# Side-chain changes in a minibinder against the molybdopterin synthase sulfur carrier subunit

The target is the molybdopterin synthase sulfur carrier subunit from Pseudomonadota: MLSLVYFAWVREAIGRDEERIERPAPGTTVAALIAALAARGGAYAEAFGQPDKLRAALDQRFVPLDSPIGEARELAIFPPVTGG

The starting design is a 72-residue helical minibinder: EEAEREARALAAMADYVEEQVEALGGDPYLMEFIEIAREPIRNAGDRSARRVASILLRTLYNHVEEEIARLQ

Folding the sequences together gives this model.
């Protein structure tokens, strides 16, 4: 299982602090997973529709969005802040 | 009690991380996330909200410690 952690207005929009999902296929990148979340529609599409504005951390370390999730147990998604 | 002690420890971590981010140039993106983490601490948020804030602060802490190490 992989834990997704949501912050700030993303958490408020989605209505959950975190979410556990089955691990994606090997080689899946953070960007690909964010795109799959956005495809759910609704609040997910609003939050994750512009992934180039986000930062991500795997197991509490920032990574580029094109990084594979690999064996990480936790993905934190940092939403856009003011100024954008 | 336990919740208050945890909140004080998280607030101290936030203060430290903020100081280091400022010393490293004050990246406004990182500064905003520090403030996001402080809200559940300041408002005595429940255990779940404090855990999320802890994850955020530890991510920022790891980042600043890595940057400091590279400058030495």
């Amino acid at each position: 299982m992989l834990s997704l952690v949501y912050f700030a207005w993303v958490r408020e929009a989605i209505g959950r602090d975190e979410e556990r999902i089955e691990r994606p296929a090997p080689g899946t990148t953070v960007a690909a997973l964010i795109a799959a979340l956005a495809a759910r529609g609704g609040a997910y599409a609003e939050a994750f529709g512009q992934p180039d504005k986000l930062r991500a951390a795997l197991d509490q370390r920032f990574v580029p969005l094109d990084s594979p999730i690999g064996e990480a147990r936790e993905l934190a998604i940092f939403p856009p802040v003011t100024g954008g | 009690e336990e919740a208050e002690r945890e909140a004080r420890a998280l607030a101290a971590m936030a203060d430290y991380v903020e100081e280091q981010v400022e010393a490293l140039g004050g990246d406004p993106y990182l500064m905003e996330f520090i403030e996001i983490a402080r809200e559940p601490i300041r408002n005595a948020g429940d255990r779940s909200a404090r855990r999320v804030a802890s994850i955020l602060l530890r991510t920022l802490y790891n980042h600043v410690e890595e940057e400091i190490a590279r400058l030495q």

The site lies mostly on the target's strands, where V5, F7 and F78 form a hydrophobic surface that extends to loop residues F62, P79 and V81. Around it sit the target's acidic D17, E18 and E74, basic R11, R55 and R61, and polar Q60. The binder faces this surface with helices 2 and 3.

All structures and binding effects here come from computation, not measurement. Each variant is built on and compared with the reference, the best design up to that point.

## F33L and S48K

Binder F33, on helix 2, rests against target F78, P79 and V81, while S48 on helix 3 hydrogen-bonds to target D17. With both changed, predicted affinity is about the same. L33 keeps only the F78 contact and K48 just grazes D17, so the lost interactions seem dispensable here. The starting design remains the reference.

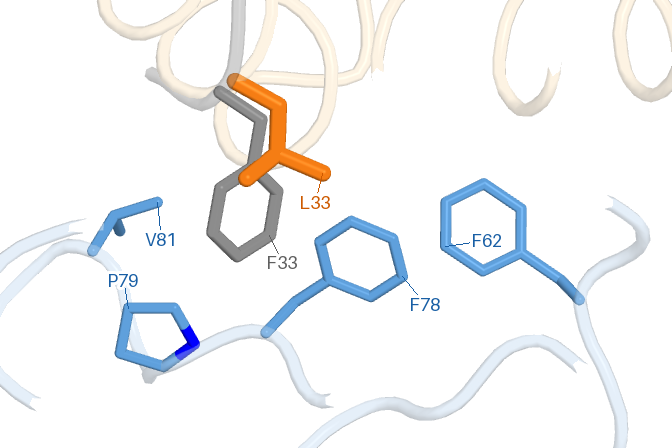
F33L, with the old side chain in gray, the new one in orange, and target F62, F78, P79 and V81 in blue. Only one of the repeated predictions is pictured each time, with dashes for its possible hydrogen bonds; the text counts only contacts that most of the models share.

## F33L

This variant replaces only the ring lying against target F78, P79 and V81. It ranks level with the reference and is set aside. Leucine again touches just F78, suggesting that a smaller hydrophobic side chain is enough.

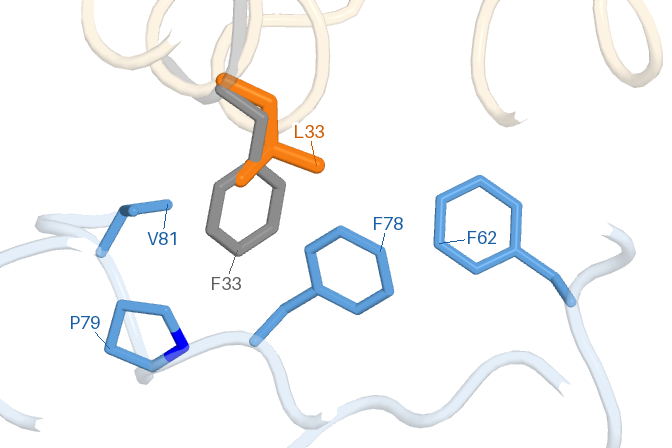
F33L beside target F62, F78, P79 and V81.

## F33L and V52R

F33L now comes with a change at binder V52, which sits on helix 3 against target V5, F7 and D17. Computed binding goes up, and both changes enter the reference.

R52 keeps the valine's contacts and adds a salt bridge to D17, despite approaching the positive target R11. L33 touches target F62 and F78, and binder T59 picks up target R61. Since F33L alone is neutral, arginine is the likely source of the gain: its long stem can cover hydrophobic surface while its tip pairs with the acid.

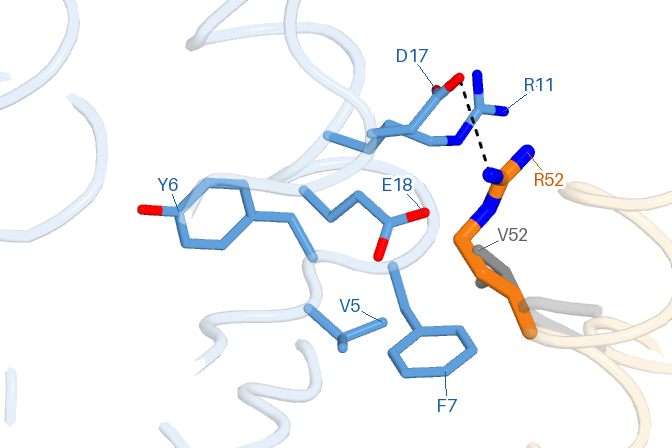
V52R among target V5, F7, R11 and D17.

## R52Y and N62Y

Tyrosines replace binder R52, the partner of target D17, and binder N62, which hydrogen-bonds to the backbone of target Q60 and touches R61. The pair is disfavored by the calculation. Both rings retain packing contacts, but the salt bridge and hydrogen bond disappear, and L33 leaves target F62. Either polar loss could account for the drop.

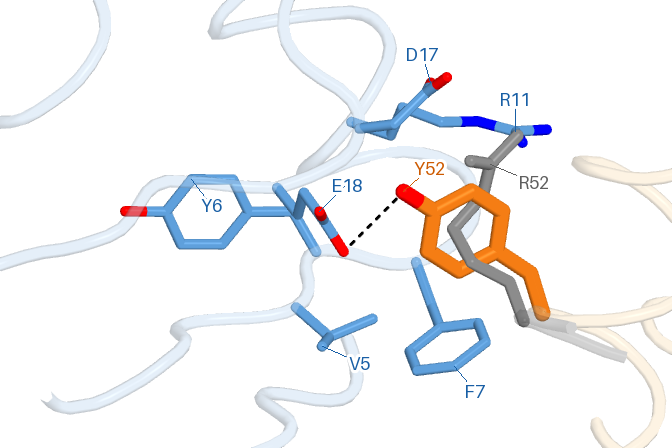
R52Y with target V5, F7, R11 and D17.

## Y29F

On helix 2, binder Y29 contacts target R55, P80 and V81 and hydrogen-bonds to the backbone of P79. Removing its hydroxyl leaves computed binding essentially unchanged, and the reference keeps tyrosine. F29 lies against target R55, F62, F78 and V81, so new aromatic packing may offset the missing bond.

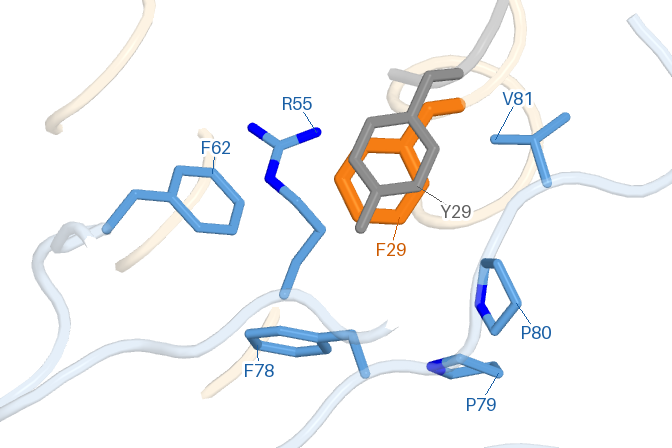
Y29F near target R55, F62, F78, P79 and V81.

## L30M

Binder L30, also on helix 2, only brushes target F62. The predicted effect of methionine is neutral, so it is not kept. The longer side chain does settle against F62, but that extra contact apparently adds little.

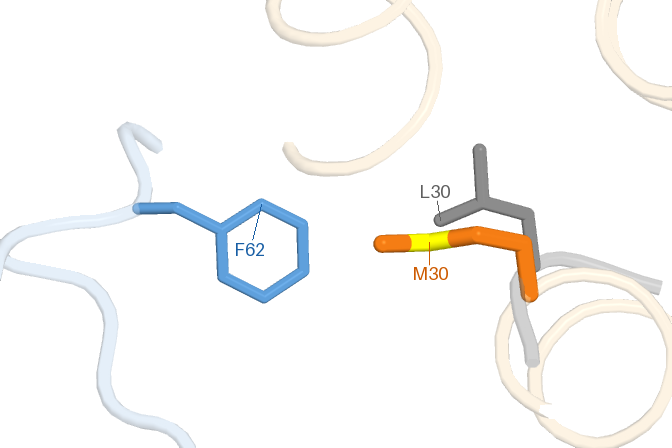
L30M next to target F62.

## E32A and R51H

Binder E32 on helix 2 skims target V81 and T82, while R51 on helix 3 forms salt bridges with target E18 and E74. The variant ranks about the same, and the reference stands. A32 touches V81, and H51 has no lasting contact. The bridges may be worth little because water competes for the charges, though the two changes could also cancel.

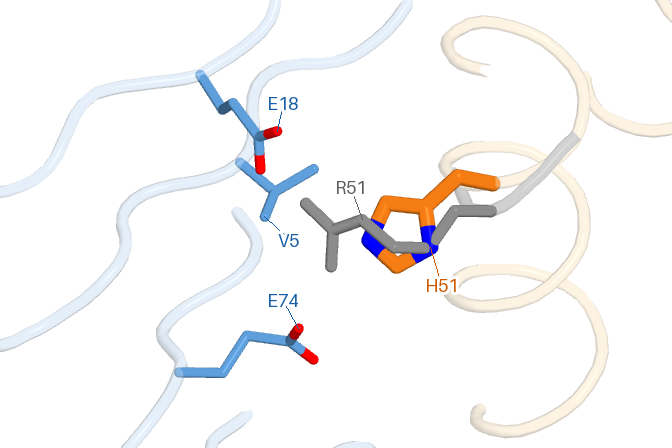
R51H with target V5, E18 and E74.

## P40L

Binder P40 lies within helix 2 and makes no consistent contact with the target. Predicted affinity is higher with leucine, which is carried forward. L40 reaches target F7, probably burying more of that ring, and replacing proline may also steady the helix by restoring a backbone NH. The gain comes even though binder D46 now sits near the like-charged target D17.

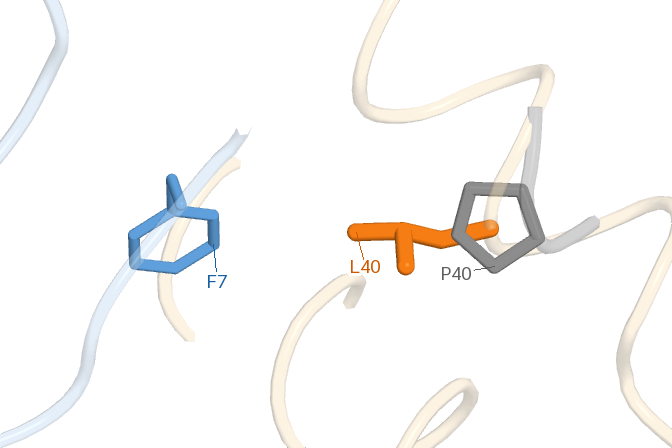
P40L beside target F7.

## E1S and R58N

Binder E1, at the N-terminus, has no regular target partner, and R58 on helix 3 leans on target Q60. This variant ranks higher and becomes the reference. S1 still makes no steady contact and N58 still touches Q60, so the contacts do not explain the gain, and neither change can be credited alone.

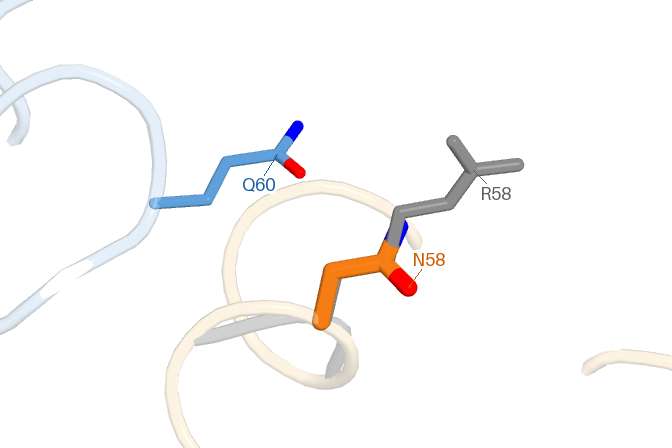
R58N beside target Q60.

## N58Y and T59Y

Binder N58 touches only target Q60, whereas its neighbor T59 nestles among target Q60, R61, F62 and F78. With tyrosine at both positions, computed binding falls sharply. No reliable bound arrangement emerges, so there are no new contacts to interpret. A ring may be too large for the space threonine fills, but Y58 could also contribute.

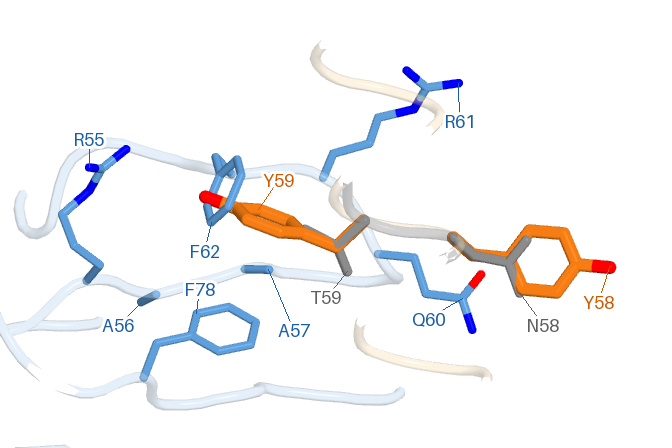
T59Y and N58Y laid onto the earlier design's pose, with target Q60, R61, F62 and F78.

## L33Y and R52I

Binder L33 now contacts target F62, F78 and P79, and R52 covers target V5 and F7 while pairing with D17. The predicted effect of changing both is strongly negative.

I52 loses the salt bridge and V5. Y33 takes over the target R55 contact and P79 backbone hydrogen bond that binder Y29 held, and L40 comes off target F7. Losing the charge pair fits the other results at position 52, but competition between the two tyrosines may matter too.

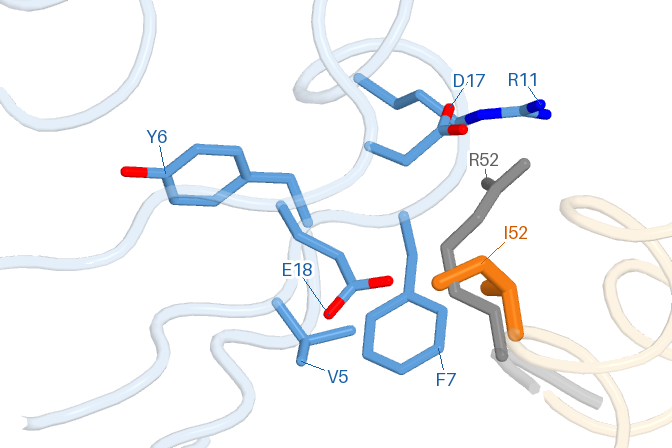
R52I among target V5, F7, R11 and D17.

## I55N and T59L

In the middle of helix 3, binder I55 covers target V5, F7 and E74, and T59 meets target Q60, R61, F62 and F78 one turn later. Predicted affinity is far lower for this variant, which cannot be placed on the target with confidence. Asparagine may put a polar group on hydrophobic surface, and leucine may crowd position 59. Neither effect is isolated.

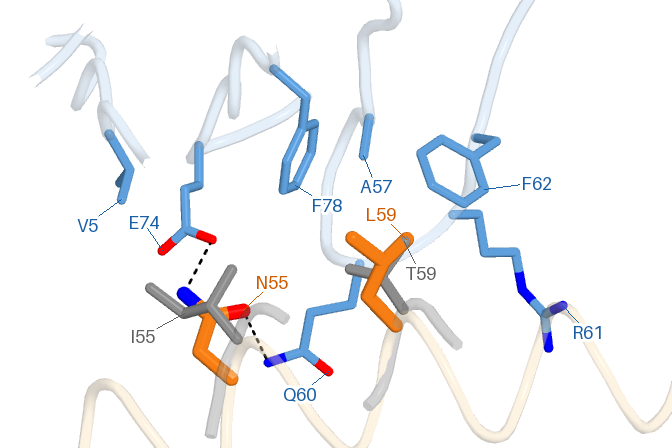
T59L and I55N with target V5, Q60, F62, E74 and F78.

## L60T

Binder L60, on helix 3, sits against target F62. Threonine ranks lower. It no longer holds that contact, and two others vanish: binder I36 with target A8, and binder T59 with target R61. Leucine's reach and stronger helix preference probably help seat the surrounding interface.

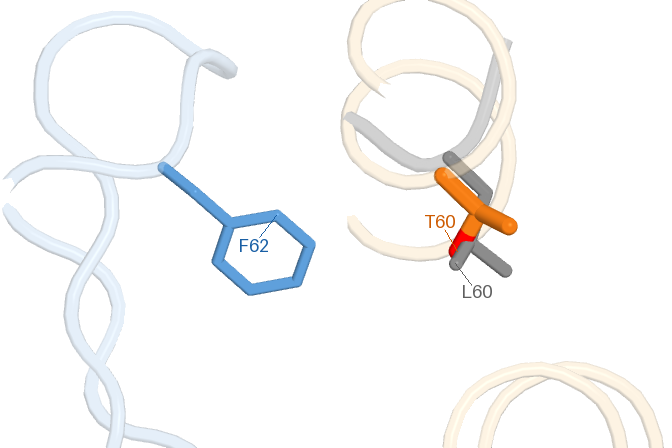
L60T next to target F62.

## A12G and E65K

Neither binder A12 on helix 1 nor E65 on helix 3 has a stable target contact. Computed binding holds steady, and the reference is retained. The new residues also stay clear of the target, and although L33 loses target P79, the pair appears tolerated.

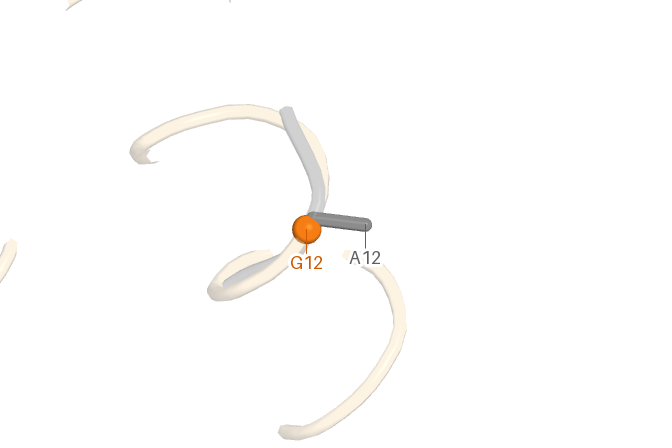
A12G, with no target residue close enough to draw.

## L56F

Binder L56 on helix 3 lies against the target's F7 and F78 rings. The calculation disfavors phenylalanine here. F56 touches both rings, and new hydrogen bonds link R52 to the target Y6 backbone and N58 to target Q60. However, L33 loses target F62 and I36 loses target A8, suggesting that the added bulk displaces helix 2.

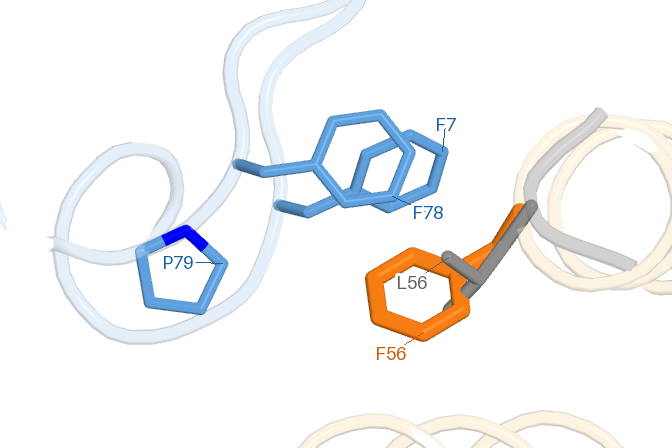
L56F with target F7, F78 and P79.

## Y29L and I36F

Both changes fall on helix 2. Binder Y29 touches target R55 and V81 and bonds to the P79 backbone, while I36 meets target A8 and P79. The variant ranks much lower.

L29 contacts target R55 and P80 without the hydrogen bond, and F36 lies on target F7 and A8. N58 gains a hydrogen bond to target Q60, but L33 loses target F62 and P79, and T59 loses target F78. Disturbed packing across both helices is a plausible cause, with either change potentially responsible.

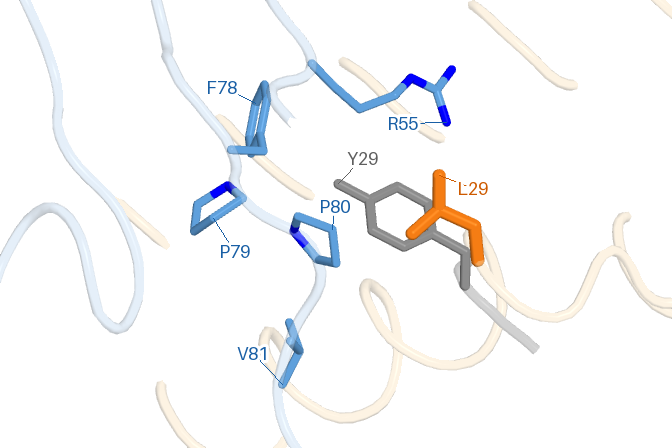
Y29L near target R55, P79, P80 and V81.

## The final design and what the target wants

The best design carries E1S, F33L, P40L, V52R and R58N. It ranks far above the start, with a confidently predicted interface.

Final sequence: SEAEREARALAAMADYVEEQVEALGGDPYLMELIEIARELIRNAGDRSARRRASILLNTLYNHVEEEIARLQ

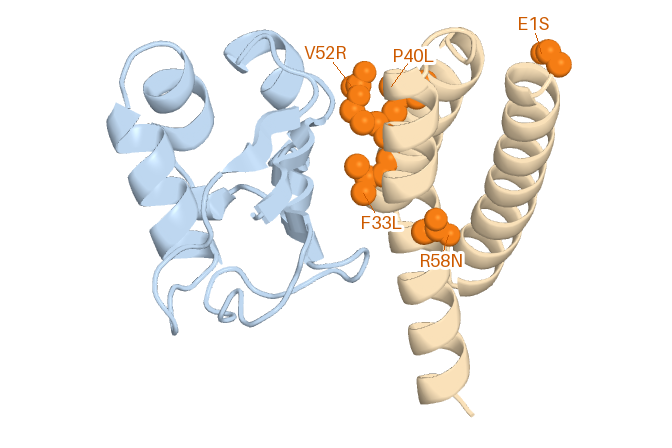
The final complex, with the target pale blue, the binder pale orange, and side chains that differ from the start as orange spheres.

The predictions favor medium-sized aliphatic side chains over the target's F7, F62 and F78 and the surface beside them, supplied here by binder L33, I36, L40, I55, L56 and L60. The clearest evidence is for leucine, which outranks proline at 40, phenylalanine at 56 and threonine at 60. Binder position 29 accepts tyrosine or phenylalanine, and 33 accepts phenylalanine or leucine.

At the rim, the predictions favor arginine at binder position 52, combining packing with a salt bridge to target D17. The polar contacts of binder S48 and R51 appear less important, while S1 and N58 are supported only as a pair.

The calculations argue against trading R52 for an uncharged residue or adding bulk at the center of the interface. Variants with larger side chains at binder positions 36, 56 or 59 all rank lower, although only 56 is tested alone. The favored interface keeps a small residue such as threonine at 59 and lets both helices lie close to the target.